# Substitutions in a minibinder against an Anaerovibrio DUF1566 protein

Target, a DUF1566 domain-containing protein from Anaerovibrio, or possibly one domain of it: MINLYCNNPTAGKKDGTAISQDNTQTAPLAVTLKLQEQKAVKCAIRTDTGYKTVDGVNISFAYYDGAEYQTTGGNIGNWYVCMDNNYSTAEDALSKGKWGHSADITADVTDTNVILWVKYDATNETTPINDTSTAVCLKTTVEAV

Starting minibinder, 73 residues: QKESIDNEFLMYLNVFIIPDGTEEEQKAWAEEQIKKNRAFLEQMAASGKMKPEDAEKAIKAAAKIARDSYENQ

The binder lays one long strand into the target, pairing through backbone hydrogen bonds with target L29–L33 on one side and I129–T140 on the other. Its side chains meet hydrophobic target residues such as F61, W79, Y120 and V136, while two binder helices touch the edges of the site. Structures and binding effects alike come from computation, with nothing measured. Each mutant is built on, and compared with, the best design so far, called the incumbent.

## The binder's long strand

S4I scores about level with the starting design. Binder S4, near the beginning of the strand, has no consistent target contact, and isoleucine only grazes target V142. The added hydrophobic bulk seems to find little to bury.

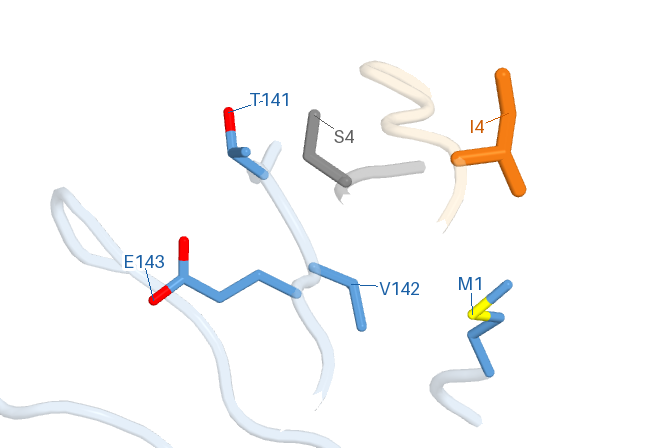
S4I near target M1, T141, V142 and E143, with the old side chain gray, the new one orange and target residues blue. Each close-up shows one of several predicted models, with close polar atoms joined by dashes; the text counts only contacts that most of the models share.

N14V is predicted to bind more tightly and becomes the incumbent. Both asparagine and valine sit mid-strand against target P28 and T132, with backbone hydrogen bonds to target L29 and V31. Since the partners are unchanged, the gain may come from valine's preference for strands and its nonpolar fit against a proline ring. It comes even though binder V15 loses contact with target I129, and binder I17 with target P128.

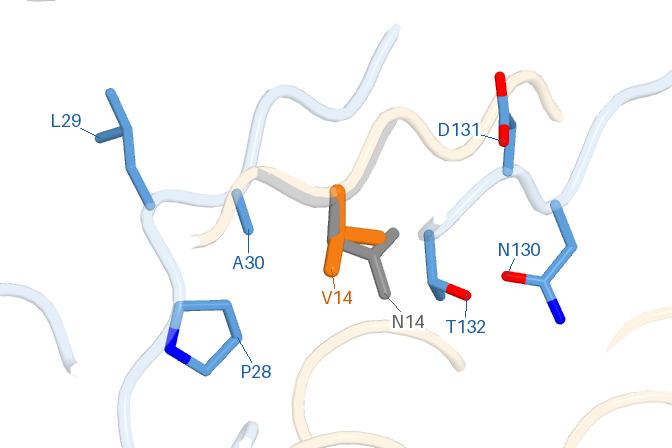
N14V with target P28, L29, A30 and N130–T132.

D6Q/E8F leaves predicted affinity essentially unchanged and is not kept. Binder position 6 only brushes target T140 and T141 with either side chain. F8 rests against target C137 and K139 as E8 does, so a long nonpolar side chain appears able to stand in for the acid.

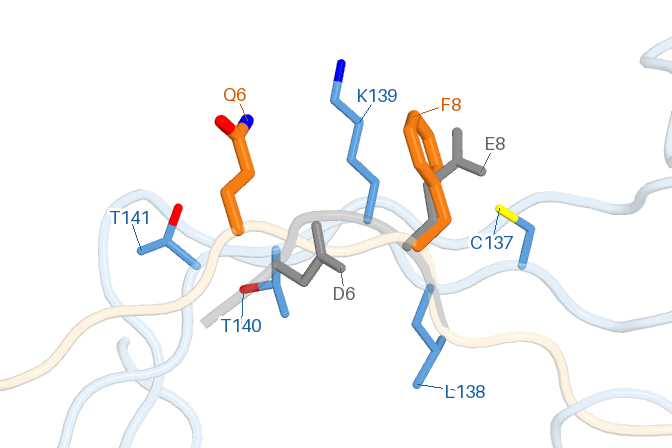
D6Q/E8F beside target C137–T141.

F9Y also scores level with the incumbent, so F9 stays. Tyrosine keeps the ring's contacts with target I2, T140 and V142 and the backbone bond to target L138, and additionally reaches target M1. Binder D54 picks up target T24, but neither addition brings a clear benefit.

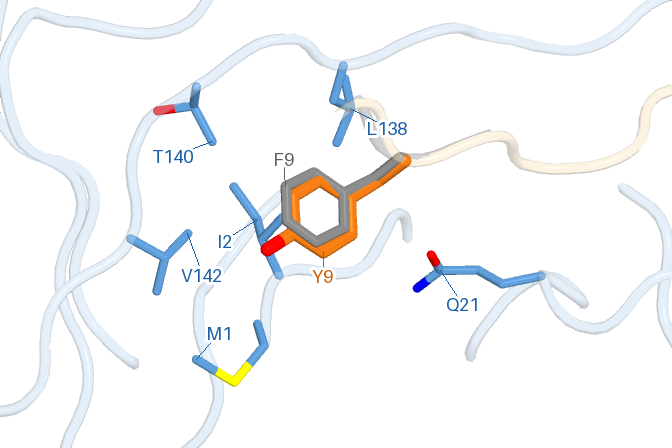
F9Y among target M1, I2, Q21, L138, T140 and V142.

## The binder's helices and loops

M50N scores far below the incumbent. Binder M50, in a loop, lies against target T24, whereas asparagine holds no stable contact. Along the strand, binder Y12 loses target N23 and binder I17 loses target K34, although binder D6 and F16 gain contacts. One peripheral contact seems too little to explain the drop, so methionine may also support the binder's own fold.

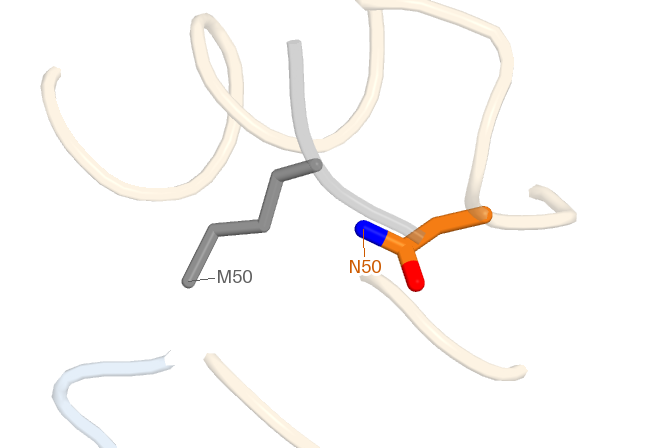
M50N, with the old binder overlaid on the new pose and no target residue near enough to draw.

Q33M is predicted to bind much more weakly. Binder Q33, on the first helix, both touches target N130 and hydrogen-bonds to it. Methionine keeps the touch but loses the bond, and renewed contact between binder I17 and target P128 does not compensate. The target's amide probably needs a polar partner here.

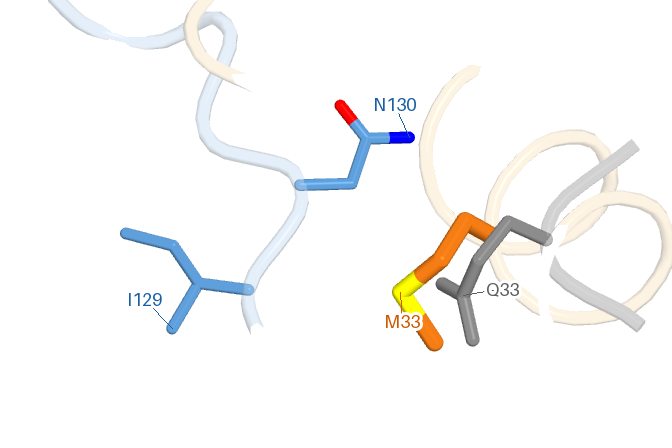
Q33M next to target I129 and N130.

With P19V/D20W, predicted affinity decreases sharply. In the incumbent, these loop residues just past the strand put binder P19 against target P128 and binder D20 marginally near target L35. The mutant cannot be placed on the target with confidence, so its contacts are unreadable. Losing a rigid proline or adding a bulky indole could disturb the loop, but the two effects cannot be separated.

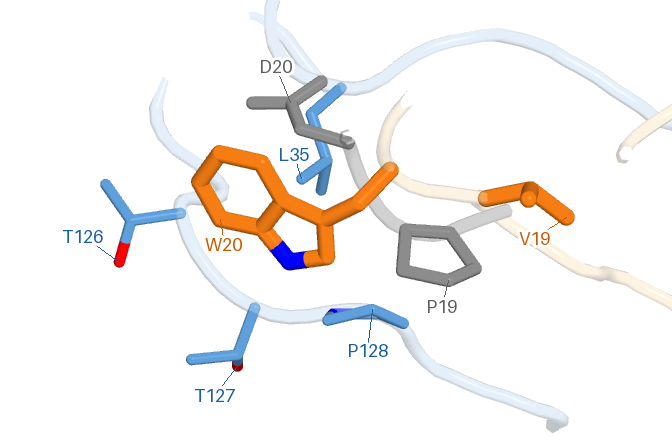
P19V/D20W with target L35 and T126–P128.

W29Q scores far below the incumbent. From the first helix, binder W29 covers target P128 and I129, while glutamine barely reaches P128. Binder I17 again picks up target P128, without rescuing the result. The broad indole likely shields a nonpolar patch that a slim polar side chain leaves open.

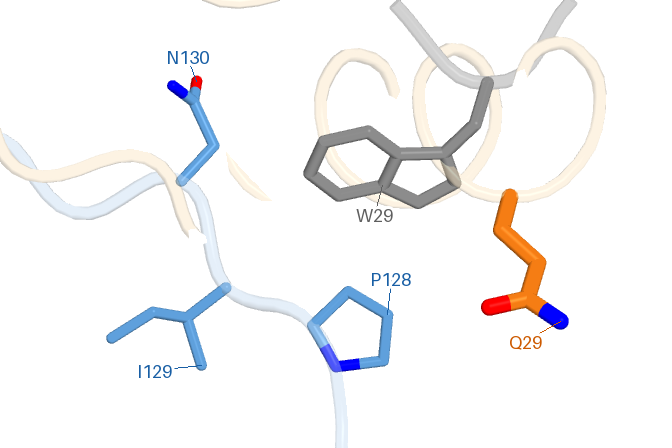
W29Q beside target P128, I129 and N130.

## The strand and its exit loop

D6E/I17V makes no appreciable difference to predicted affinity and is set aside. Binder position 6 remains at the fringe of target T140 and T141. At the strand's far end, V17 keeps isoleucine's contacts with target L33, L35, Y120 and I129 and the backbone bond to I129, trading target K34 and E125 for A122. This largely hydrophobic pocket appears to accept either branched side chain.

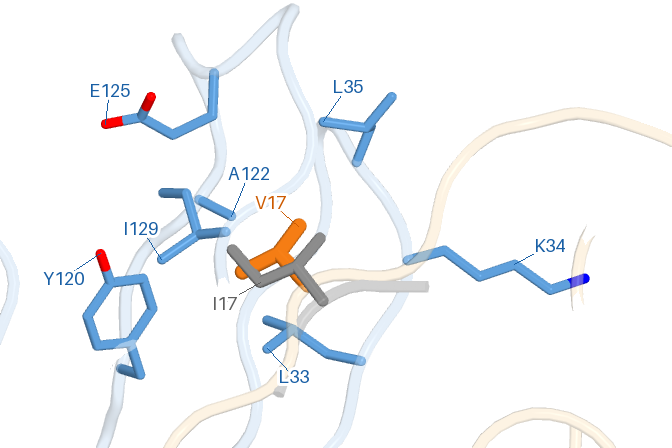
I17V among target L33–L35, Y120, A122, E125 and I129.

P19A is predicted to bind more weakly. Alanine still touches target P128, but neighboring binder I18 loses target K34, while distant binder D6 gains a hydrogen bond to target T141. Proline may help by fixing the shape of the loop, which would also fit the outcome of P19V/D20W.

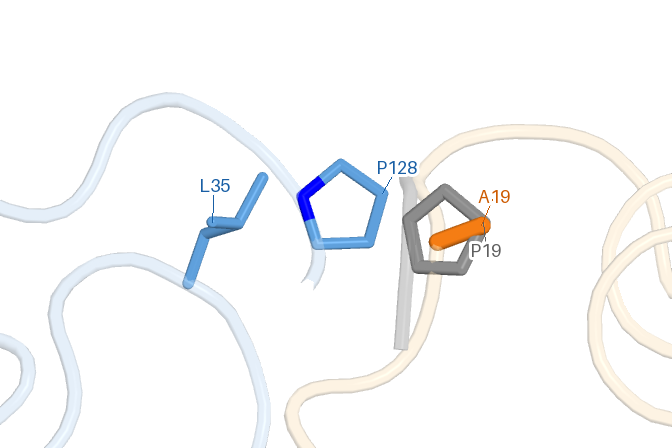
P19A near target L35 and P128.

With N7V/Y12R, predicted affinity increases, and both substitutions join N14V in the incumbent. Binder position 7 keeps its backbone bond to target T140 and exchanges a hydrogen bond to target T141 for nonpolar contact with T140. Binder Y12 lies against target N23 and Q25. R12 keeps Q25, hydrogen-bonds to N23 and to the backbone of target T132, and reaches target Y64 and Y69. The backbone bond to target L29 survives, though the one to target S20 goes.

Arginine's length and multiple donors plausibly suit this polar, tyrosine-lined spot, but neither substitution is tested alone. Other contacts shift too: binder K2 gains a salt bridge with target E143, and binder F9 moves from target T140 and V142 to Q21.

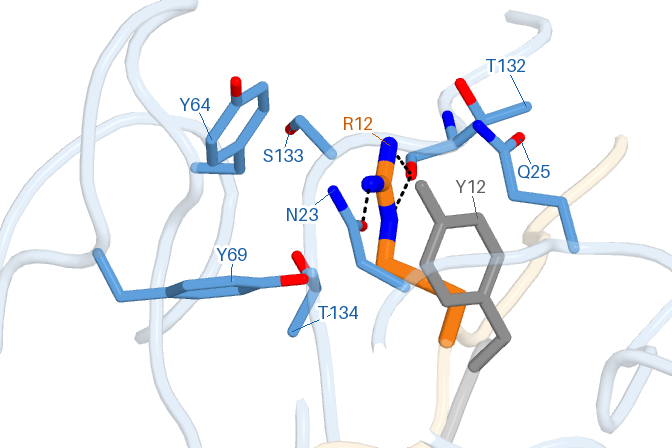
Y12R with target N23, Q25, Y64, Y69 and T132–T134.

E8D scores below the new incumbent. Aspartate retains both the contacts with target C137 and K139 and the salt bridge to K139, so these do not explain the loss. Nearby, binder V7 loses side-chain contact with target T140, and binder F9 shifts back to target T140 and V142. Given that phenylalanine is tolerated in D6Q/E8F, length or strand preference may count for more than charge at binder position 8.

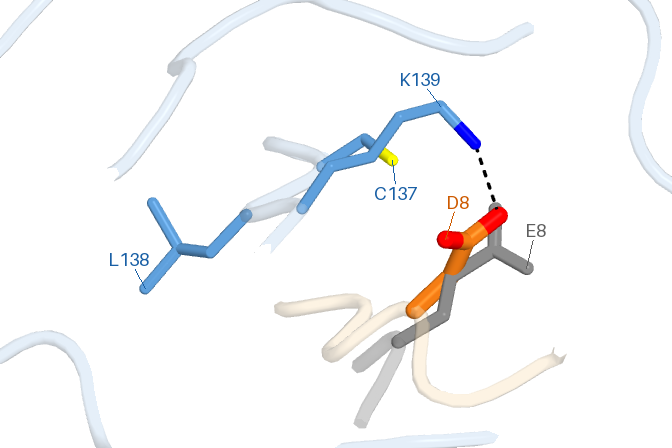
E8D beside target C137, L138 and K139.

I18Y is predicted to bind more weakly. At the start of the exit loop, tyrosine keeps isoleucine's backbone bond to target L33 and contact with target K34, and adds side-chain contact with L33. Farther off, binder R12 loses target Y69. The local contacts offer no clear cause, though a bulky ring may fit the turn poorly.

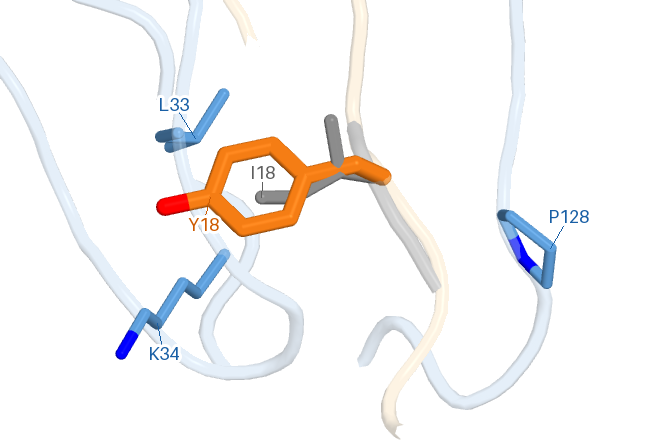
I18Y with target L33, K34 and P128.

## Side chains along the paired strand

F16N decreases predicted affinity substantially. Binder F16 lies across target T32 and N130, with backbone bonds to target V31 and L33. Asparagine preserves those bonds and the T32 contact, and even hydrogen-bonds to N130. However, binder R12 loses its bond to target N23 and its contacts with target Y64 and Y69. The ring's broad surface may steady the strand in a way that one polar bond cannot replace.

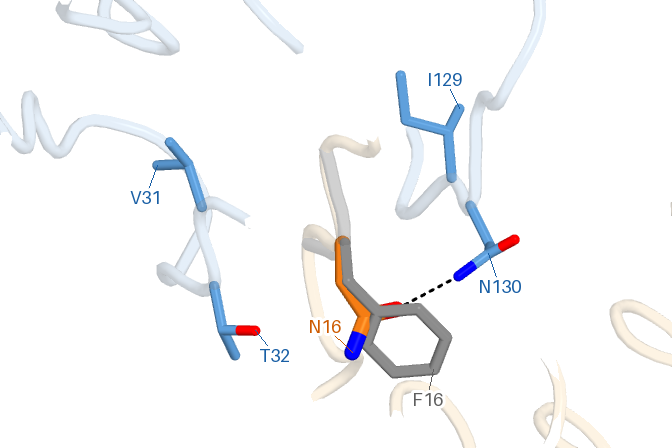
F16N between target V31, T32, I129 and N130.

I17R scores far below the incumbent. Arginine forms a salt bridge with target E125, hydrogen-bonds to the backbone of target T127 and reaches target P128, but gives up isoleucine's contact with target Y120. Valine retains Y120 in the neutral D6E/I17V mutant, which suggests that compact nonpolar filling of this pocket is worth more than polar bonds at its rim.

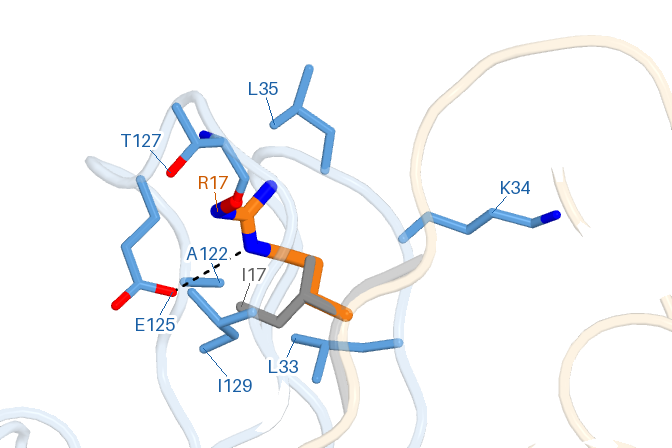
I17R among target L33–L35, A122, E125, T127 and I129.

F9S leaves predicted affinity about where it is and is not adopted. Serine gives up the ring's packing against target I2 and Q21, hydrogen-bonds to the backbone of I2 and keeps the backbone bond to target L138. With tyrosine also neutral, the backbone pairing at binder position 9 probably matters more than the side chain.

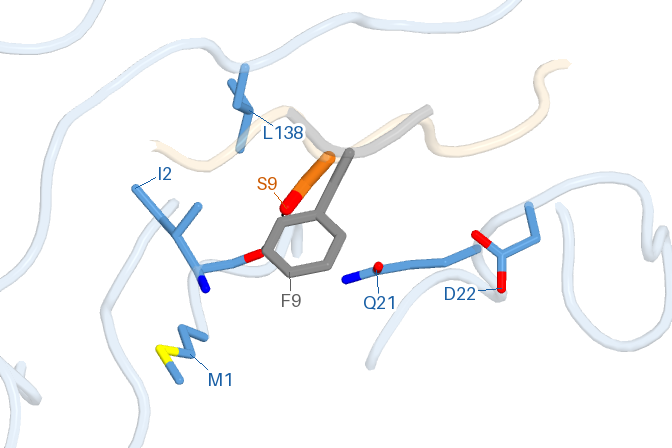
F9S near target M1, I2, Q21, D22 and L138.

V7G/I18L scores on a par with the incumbent, which stays. Glycine keeps the backbone bond to target T140 but loses valine's packing there. Leucine loses the backbone bond to target L33 and the contact with K34, only skimming target L33, L35 and P128. A new backbone bond from binder E3 to target A144 may offset these losses. The tolerance of glycine hints that R12 supplies more of the earlier gain than V7, though this second pair cannot settle it.

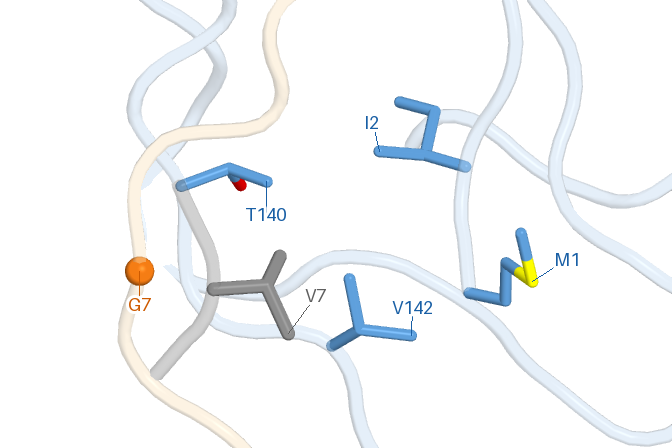
V7G beside target M1, I2, T140 and V142.

## What the target wants from a binder

The best design carries N7V/Y12R/N14V, has a confidently modelled interface and is predicted to bind much more tightly than the starting design.

Final sequence: QKESIDVEFLMRLVVFIIPDGTEEEQKAWAEEQIKKNRAFLEQMAASGKMKPEDAEKAIKAAAKIARDSYENQ

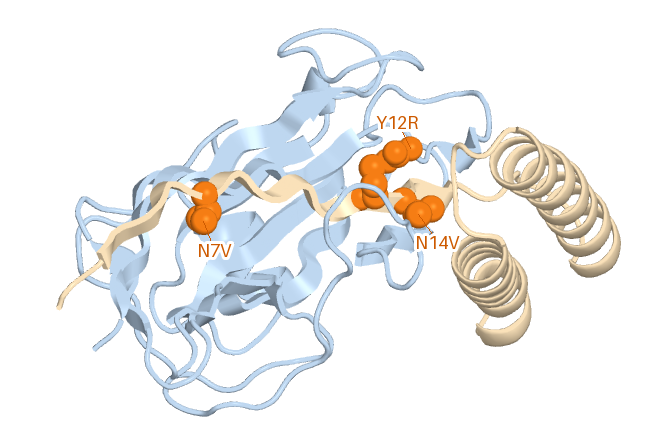
The final complex, with the target pale blue, the binder pale orange and side chains that differ from the start as orange spheres.

The predictions favor a long strand paired with the target on both sides. Binder M11, L13 and V15 cover its hydrophobic core, including target F61, W79 and V136, although they are never varied here. Binder position 14 favors valine against target P28, position 16 an aromatic ring across target T32 and N130, and position 17 a compact branched hydrophobe reaching target Y120. R12, introduced together with V7, appears to suit the polar and aromatic surface around target N23, Y64 and Y69.

Outside the strand, the predictions favor binder P19 and W29 against target P128, a hydrogen-bonding Q33 at target N130, and M50 by target T24. Binder positions 4, 6, 7 and 9 look permissive. They disfavor aspartate at binder position 8, tyrosine at 18, and polar replacements for the hydrophobic residues at 16, 17, 29 and 50, even where the replacement adds a hydrogen bond or salt bridge.